The binder covers a surface where helices meet strands on a putative quinol monooxygenase from Actinoplanes. Nonpolar side chains lie there among glutamates on the helical side and arginines on the strands. The binder is a helical miniprotein of 88 residues. Every structure and outcome here is a computed prediction, and none is a measurement.

Target sequence: MTSTTDATGQILLILTYTLGEQDRETFERIAGAHAAAADTYPGCIRFDLGRDVLHPGRYQLVEQWQNTADLEAHGESEAFHRTMAALKQCPTLQVKRDRYEIA

Starting binder: SYREEQAANAEEFVGMYYRYAVKEGMSPEEIYAYAFSGFKMNFPLETEEEQREFFHEAYVNAVIRVNRQAGKSEEEIEAAVREIPEPN

Structure prediction before any mutation:
């Protein structure tokens, strides 16, 4: 049985963050800590946060999850909700969330 | 359209907040406000009115899906939907 190592059915999220200058340092600290703990999130395959070198204040986060259930379990977690609450310290934050299922 | 393309994504996202908030023992009004706070950050639209309309649709669908997944009867699901605050 190879379904757990097979990419089929996995979830890819691409989040694009845009922040005004005053919020960038705070955002990087909060989002960076969340990403740094990603090896503790069950079912998380990838959790890569990057700064866009061509667009100051723009960041991309690439998340990859074994399946929908693991993504949803993370979305119920204290870690996720603590991070979302902390990001309210960044009033200039705009987020675009794109969700894809790997076939 | 953006709303049509993002409907399933929004429902999933809002469902994560709904389940968390129910587990935390929040009131229906608190759950709705909490879920909107997360939705607002992640699903921008041109106006707050448009954003609240899209949110409400996603929230209703999330309530139905989550309670159905929990094994609730259709009567129990209908009762849960009636508790949802009006979008005004």
């Amino acid at each position: 049985m190879t379904s757990t190592t097979d990419a089929t059915g996995q979830i890819l999220l691409i989040l694009t963050y845009t922040l005004g200058e005053q919020d960038r340092e705070t955002f990087e600290r909060i989002a960076g800590a969340h990403a740094a703990a990603a090896d503790t999130y069950p079912g998380c395959i990838r959790f890569d946060l990057g700064r866009d070198v061509l667009h100051p204040g723009r960041y991309q986060l690439v998340e990859q999850w074994q399946n929908t259930a693991d993504l949803e379990a993370h979305g119920e977690s204290e870690a996720f909700h603590r991070t979302m609450a902390a990001l309210k310290q960044c009033p200039t934050l705009q987020v675009k969330r794109d969700r894809y299922e790997i076939a | 359209s953006y709303r049509e393309e993002q409907a399933a994504n929004a429902e999933e996202f809002v469902g994560m907040y709904y389940r968390y908030a129910v587990k935390e023992g929040m009131s229906p009004e608190e759950i709705y406000a909490y879920a909107f706070s997360g939705f607002k950050m992640n699903f921008p639209l041109e106006t707050e009115e448009e954003q609240r309309e899209f949110f409400h649709e996603a929230y209703v669908n999330a309530v139905i899906r989550v309670n159905r997944q929990a094994g609730k009867s259709e009567e129990e699901i209908e009762a849960a939907v009636r508790e949802i605050p009006e979008p005004n």

Changes always refer to the binder, and each step is compared with the current lead, initially the starting design.

## Step 1

Problem: What follows from F13Y+Y34T, in the binder's first and second helices?

Solution: Predicted affinity falls sharply. In the lead, F13 rests against target R97, while Y34 packs against target H81 and hydrogen-bonds to it. The variant cannot be placed with confidence. Threonine may be too short to reach H81, or the added hydroxyl at 13 may fit poorly.

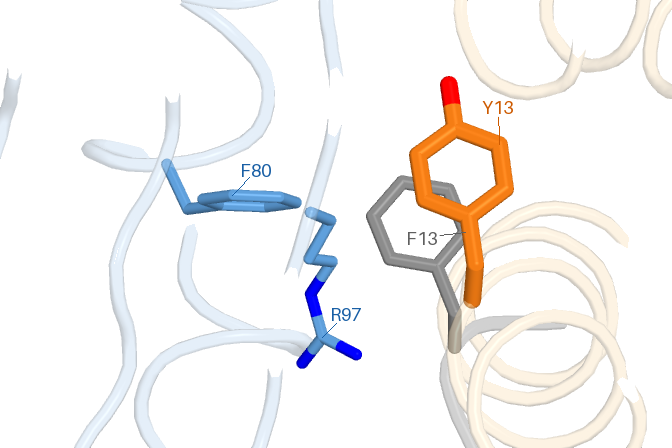
F13Y near target F80 and R97, with the old side chain gray, the new one orange and target residues blue. In every panel, a dashed line is a polar contact in that particular model; the discussion ignores those that don't recur across predictions.

## Step 2

Problem: How does the binder fare with N9E+Y34T+M41V, across those same helices?

Solution: It is expected to be a much weaker binder, and its placement is uncertain. N9 normally hydrogen-bonds to target R97, including its backbone, and M41 lies against target L93 and V95. Glutamate lacks asparagine's hydrogen-bond donor, valine has less reach than methionine, and the Y34 ring is again gone. Any of these could contribute.

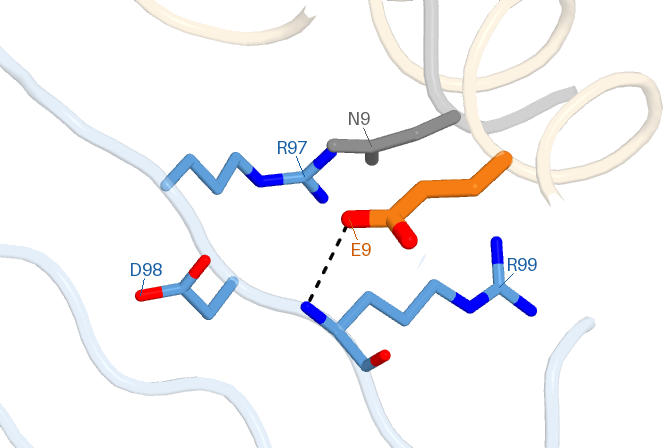
N9E near target R97, D98 and R99.

## Step 3

Problem: What does M16F+Y17F do in the first helix?

Solution: Predicted affinity rises, and this becomes the current lead. F16 keeps methionine's contacts with target L71, E72 and G75 and adds F80. F17 keeps tyrosine's contacts with target F80 and H81 and adds M84. Fuller nonpolar packing around F80 plausibly outweighs the loss of a salt bridge from binder R19 and packing from Y20, both to target E76. The two changes share the credit.

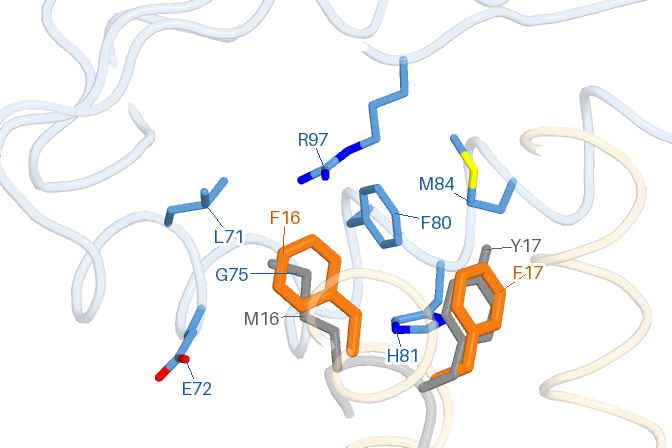
M16F+Y17F among target L71, G75, F80, H81 and M84.

## Step 4

Problem: Where does E12R+Y34L+R65G, one change in each of three helices, leave the design?

Solution: It scores far below the lead, with no reliable binding arrangement. E12 forms salt bridges with target R97 and R99, so arginine would bring like charges together. Glycine removes the R65 bridge to target E72, and leucine cannot reproduce the Y34 hydrogen bond to target H81.

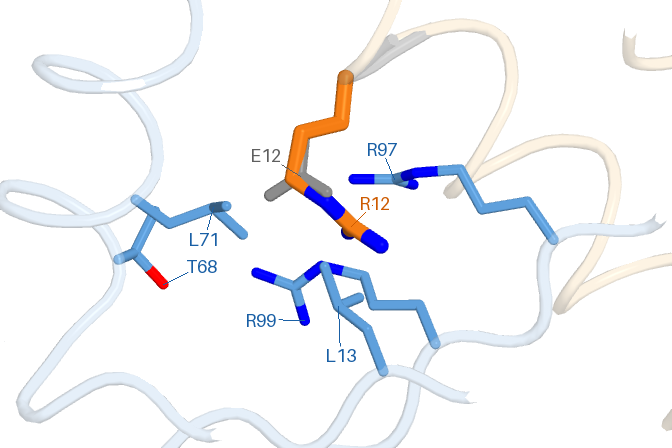
E12R laid onto the earlier design's pose, near target R97 and R99.

## Step 5

Problem: What comes of F17V+E24K in the first helix together with N42Y in the second?

Solution: The variant is predicted to bind more weakly. V17 retains target H81 but loses F80 and M84. Elsewhere, binder F13 shifts from target R97 to M84, and R65 loses its bridge to target E72. There are gains too: K24 turns a like-charge encounter with target E78 into a salt bridge, and Y42 adds target L15 and M84 to the V95 contact. Losing the ring at 17 may outweigh these.

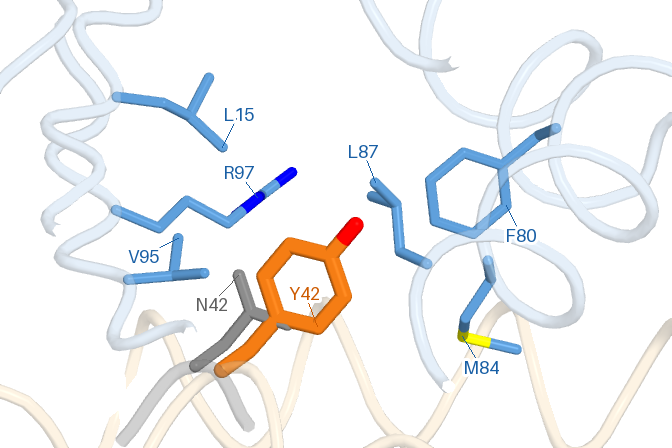
N42Y near target L15, M84 and V95.

## Step 6

Problem: How does R19N+Y20Q in the first helix, plus Q69E in the third, compare?

Solution: It is far inferior by the score, and the model finds no dependable pose. The lead's R19 bridges to target E72, and Y20 lies against target E78 and H81, hydrogen-bonding to E78. Q69 only grazes E72. Removing a positive charge and adding a negative one probably suits this acidic patch poorly, and the ring is lost too.

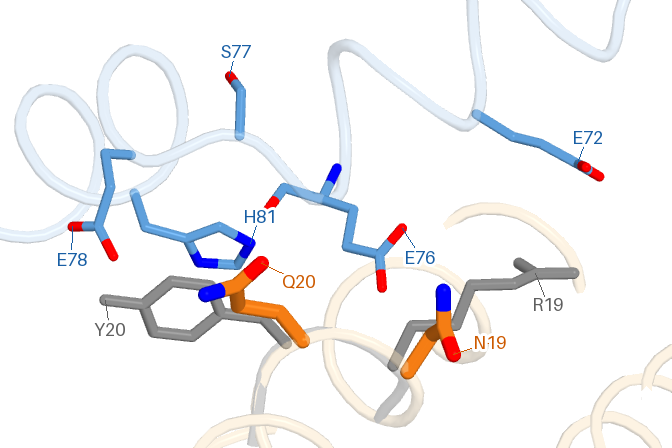
R19N+Y20Q laid onto the earlier design's pose, near target E72, E76, E78 and H81.

## Step 7

Problem: What is the effect of Q6Y+S37T, in the first and second helices?

Solution: Predicted affinity falls. Q6 brushes target R97 and D98, whereas Y6 makes no lasting contact. Serine and threonine at 37 both merely skim target K88. Such small differences do not explain the decline.

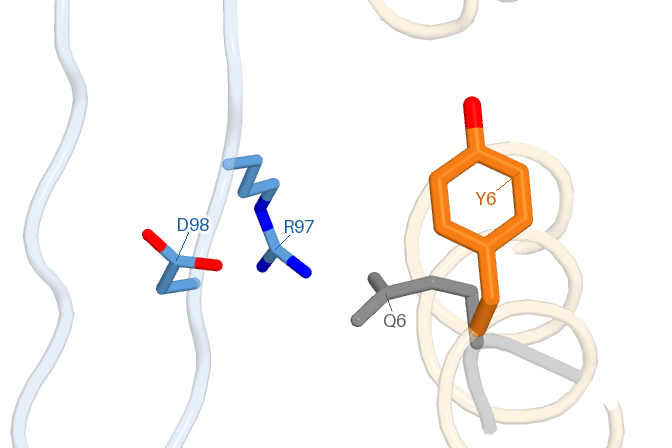
Q6Y near target R97 and D98.

## Step 8

Problem: What happens with F16R+M41V in the first two helices and P44V in the following loop?

Solution: The design is predicted to bind much more weakly and has no trustworthy placement. Arginine puts a charge where F16 nestles against target L71, G75 and F80, a likely cost despite nearby E72. Valine may also fall short of target L93, which M41 touches. P44 has only a faint contact with target V95 to lose.

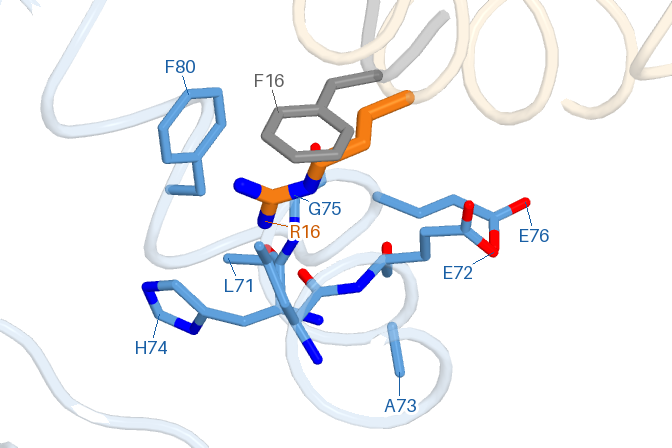
F16R laid onto the earlier design's pose, near target L71, E72, G75 and F80.

## Step 9

Problem: How does predicted affinity respond to E12Y+F16L in the first helix and R65S in the third?

Solution: It falls steeply, and the pose is unresolved. Tyrosine gives up the E12 bridges to target R97 and R99, and serine gives up the R65 bridge to target E72. Leucine stays nonpolar but may fill the space beside target F80 less well. Since methionine also docks at 16, ring loss alone is a doubtful explanation.

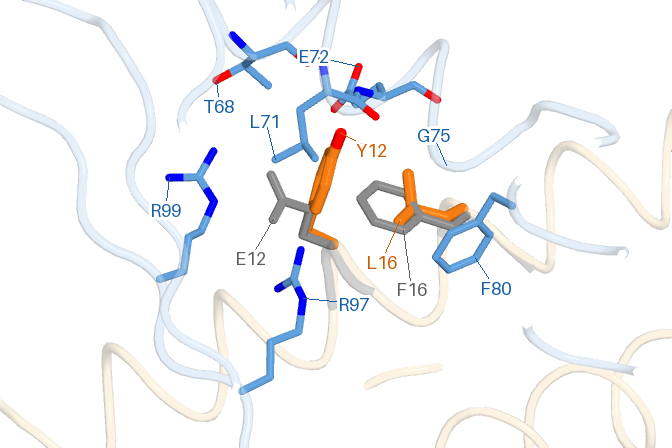
E12Y+F16L laid onto the earlier design's pose, near target L71, F80, R97 and R99.

## Step 10

Problem: What does S37D+N42F+P44K do along the second helix and its loop?

Solution: This is expected to be a stronger binder and becomes the current lead. D37 turns a glancing contact with target K88 into a salt bridge. F42 spans target L15, M84 and V95, where asparagine reaches only V95, and K44 settles against target Q94. Binder M41 trades target L93 for M84. Charge pairing and wider nonpolar cover plausibly help, though neither is isolated. Y42 reaches the same residues in step 5, so those contacts alone guarantee no gain.

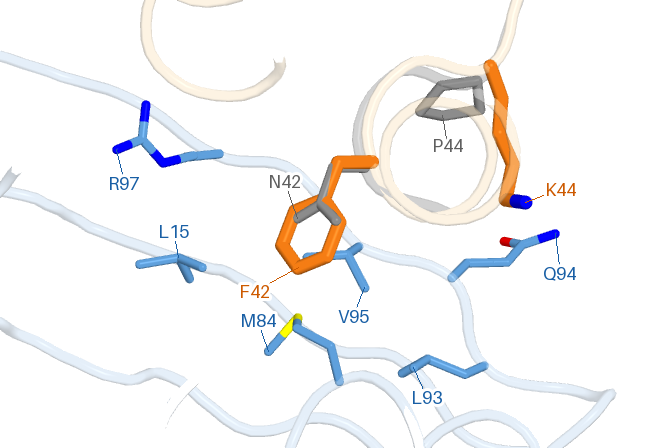
N42F+P44K near target L15, M84, Q94 and V95.

## Step 11

Problem: What comes of A21G in the first helix with F54L+Q69R in the third?

Solution: The variant scores about level with the lead, which stays. Positions 21 and 54 have no persistent target contact before or after. R69 bridges to target D6 and E72, where glutamine barely reaches E72. Exposed salt bridges may add little because water competes for the charges, or the other changes may offset them.

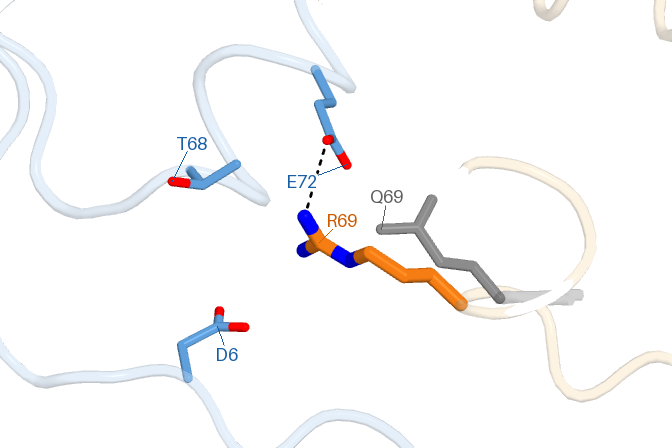
Q69R near target D6, T68 and E72.

## Step 12

Problem: How does F13W+K23Y in the first helix, with F42I in the second, fare?

Solution: Predicted affinity falls a long way. W13 keeps target F80 and R97 and adds L15, but I42 holds only V95, losing L15 and M84. Y23 abandons lysine's salt bridge, packing and backbone hydrogen bond with target E76. Binder F17 also loses target F80, and Y20 its hydrogen bond to E78, suggesting a disturbance beyond the changed sites.

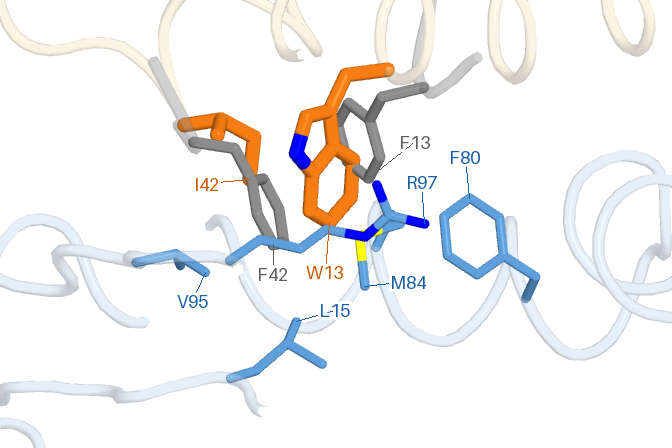
F13W+F42I near target L15, F80, M84, V95 and R97.

## Step 13

Problem: What follows from F17V+R19D+Y20H, clustered in the first helix?

Solution: The design scores far below the lead and cannot be positioned reliably. Valine shrinks the side chain that covers target F80, H81 and M84. Aspartate puts negative charge where R19 pairs with target E72, and histidine may not reach target E78 as Y20 does.

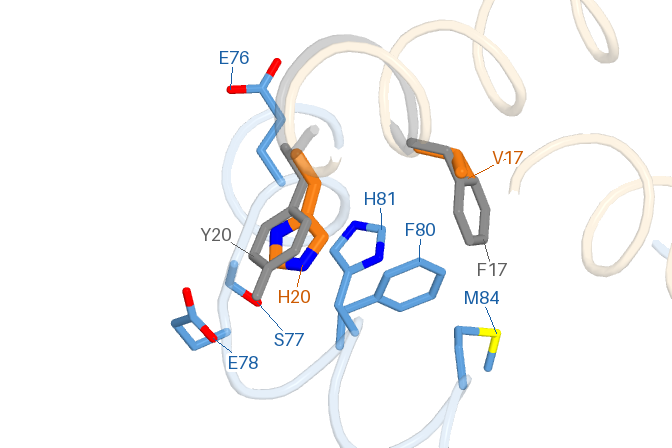
F17V+Y20H near target E78, F80, H81 and M84.

## Step 14

Problem: What does F16N+F17D+Y20N do on that same helix face?

Solution: A much weaker binder is expected, with no convincing pose. The lead's three rings cover a stretch of target from L71 to M84, including F80 and H81. Short polar replacements would probably leave gaps and be costly to bury.

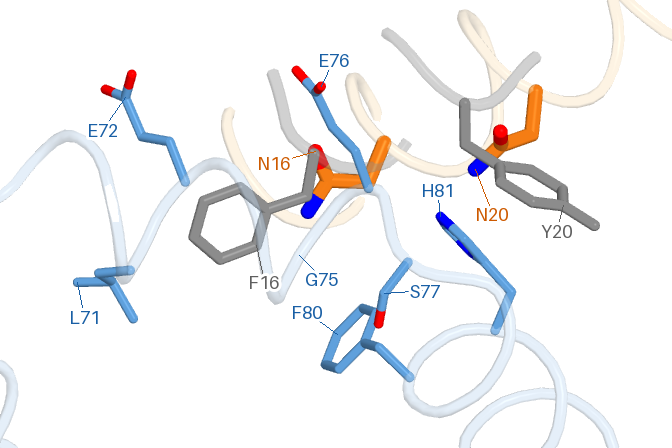
F16N+Y20N near target L71, G75, F80 and H81.

## Step 15

Problem: How does F36Y+Q69R, in the second and third helices, compare?

Solution: Predicted affinity is essentially unchanged, and the lead stays. Neither ring at 36 engages the target steadily. R69 again bridges to target E72 without an overall gain, which suggests that this extra bridge is worth little.

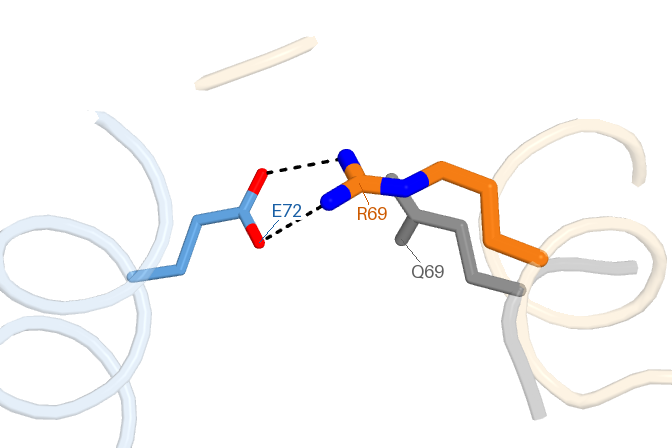
Q69R near target E72.

## Step 16

Problem: What is the effect of F17K+Y20D+Y34H, across the first two helices?

Solution: The variant is greatly inferior by the score, and its docking is uncertain. All three original rings touch target H81. Lysine brings charge toward nonpolar target F80 and M84, aspartate would face acidic E78, and histidine may not reproduce the Y34 hydrogen bond.

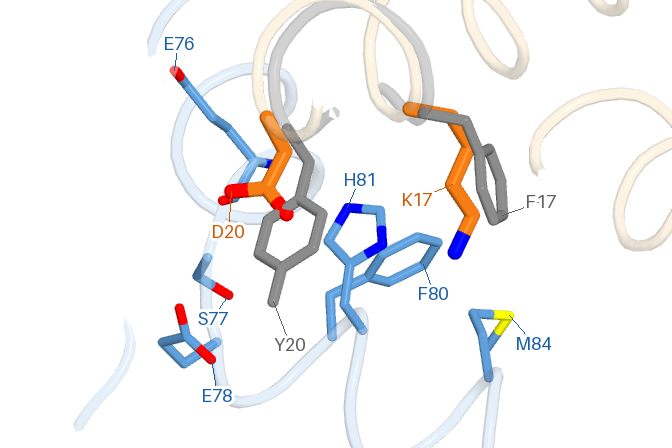
F17K+Y20D laid onto the earlier design's pose, near target E78, F80, H81 and M84.

## Step 17

Problem: Where does Q6M+F13L, in the first helix, leave the design?

Solution: It scores about the same, so the lead stays. M6 loses a faint touch on target R97. L13 keeps R97 but loses target F80, while binder M41 regains target L93. A ring at 13 appears dispensable in this setting.

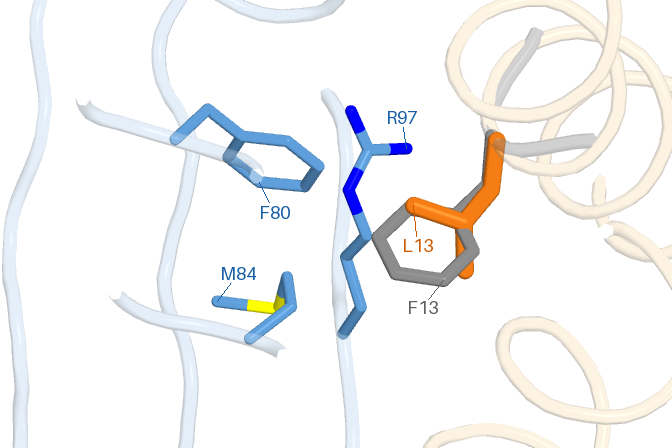
F13L near target F80, M84 and R97.

## What this target wants

The best design is the step 10 lead, carrying M16F+Y17F+S37D+N42F+P44K. It scores above the start, and its interface is predicted with confidence.

Final binder: SYREEQAANAEEFVGFFYRYAVKEGMSPEEIYAYAFDGFKMFFKLETEEEQREFFHEAYVNAVIRVNRQAGKSEEEIEAAVREIPEPN

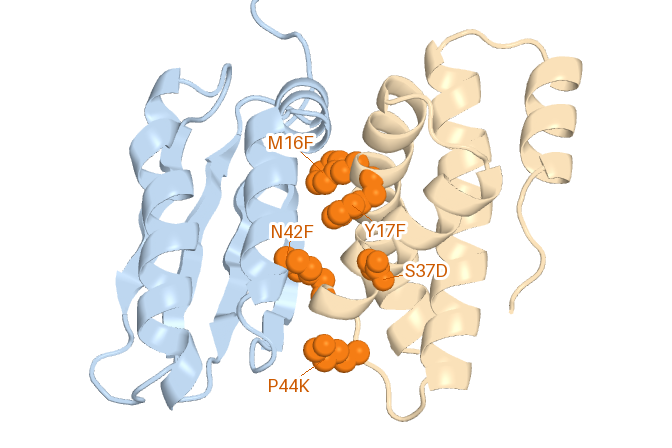
The final complex, with the target pale blue, the binder pale orange and side chains that differ from the start as orange spheres.

The predictions favor a nonpolar core: binder F16 and F17 around target F80, with M41 on target M84 and F42 across L15, M84 and V95. Position 13 accepts phenylalanine or leucine. Binder Y20 and Y34 supply both rings and hydrogen bonds near target E78 and H81.

Around this core, they favor complementary partners: binder E12 for target R97 and R99, R19 and K23 for target E72 and E76, and D37 for target K88. Binder N9 hydrogen-bonds to target R97, and K44 rests on Q94.

The predictions argue against small or charged residues at 16 and 17, replacing either tyrosine, and reversing the charges at 12 or 19. Arginine at 69 brings no evident benefit. Because every step combines changes, these preferences for individual positions remain inferences.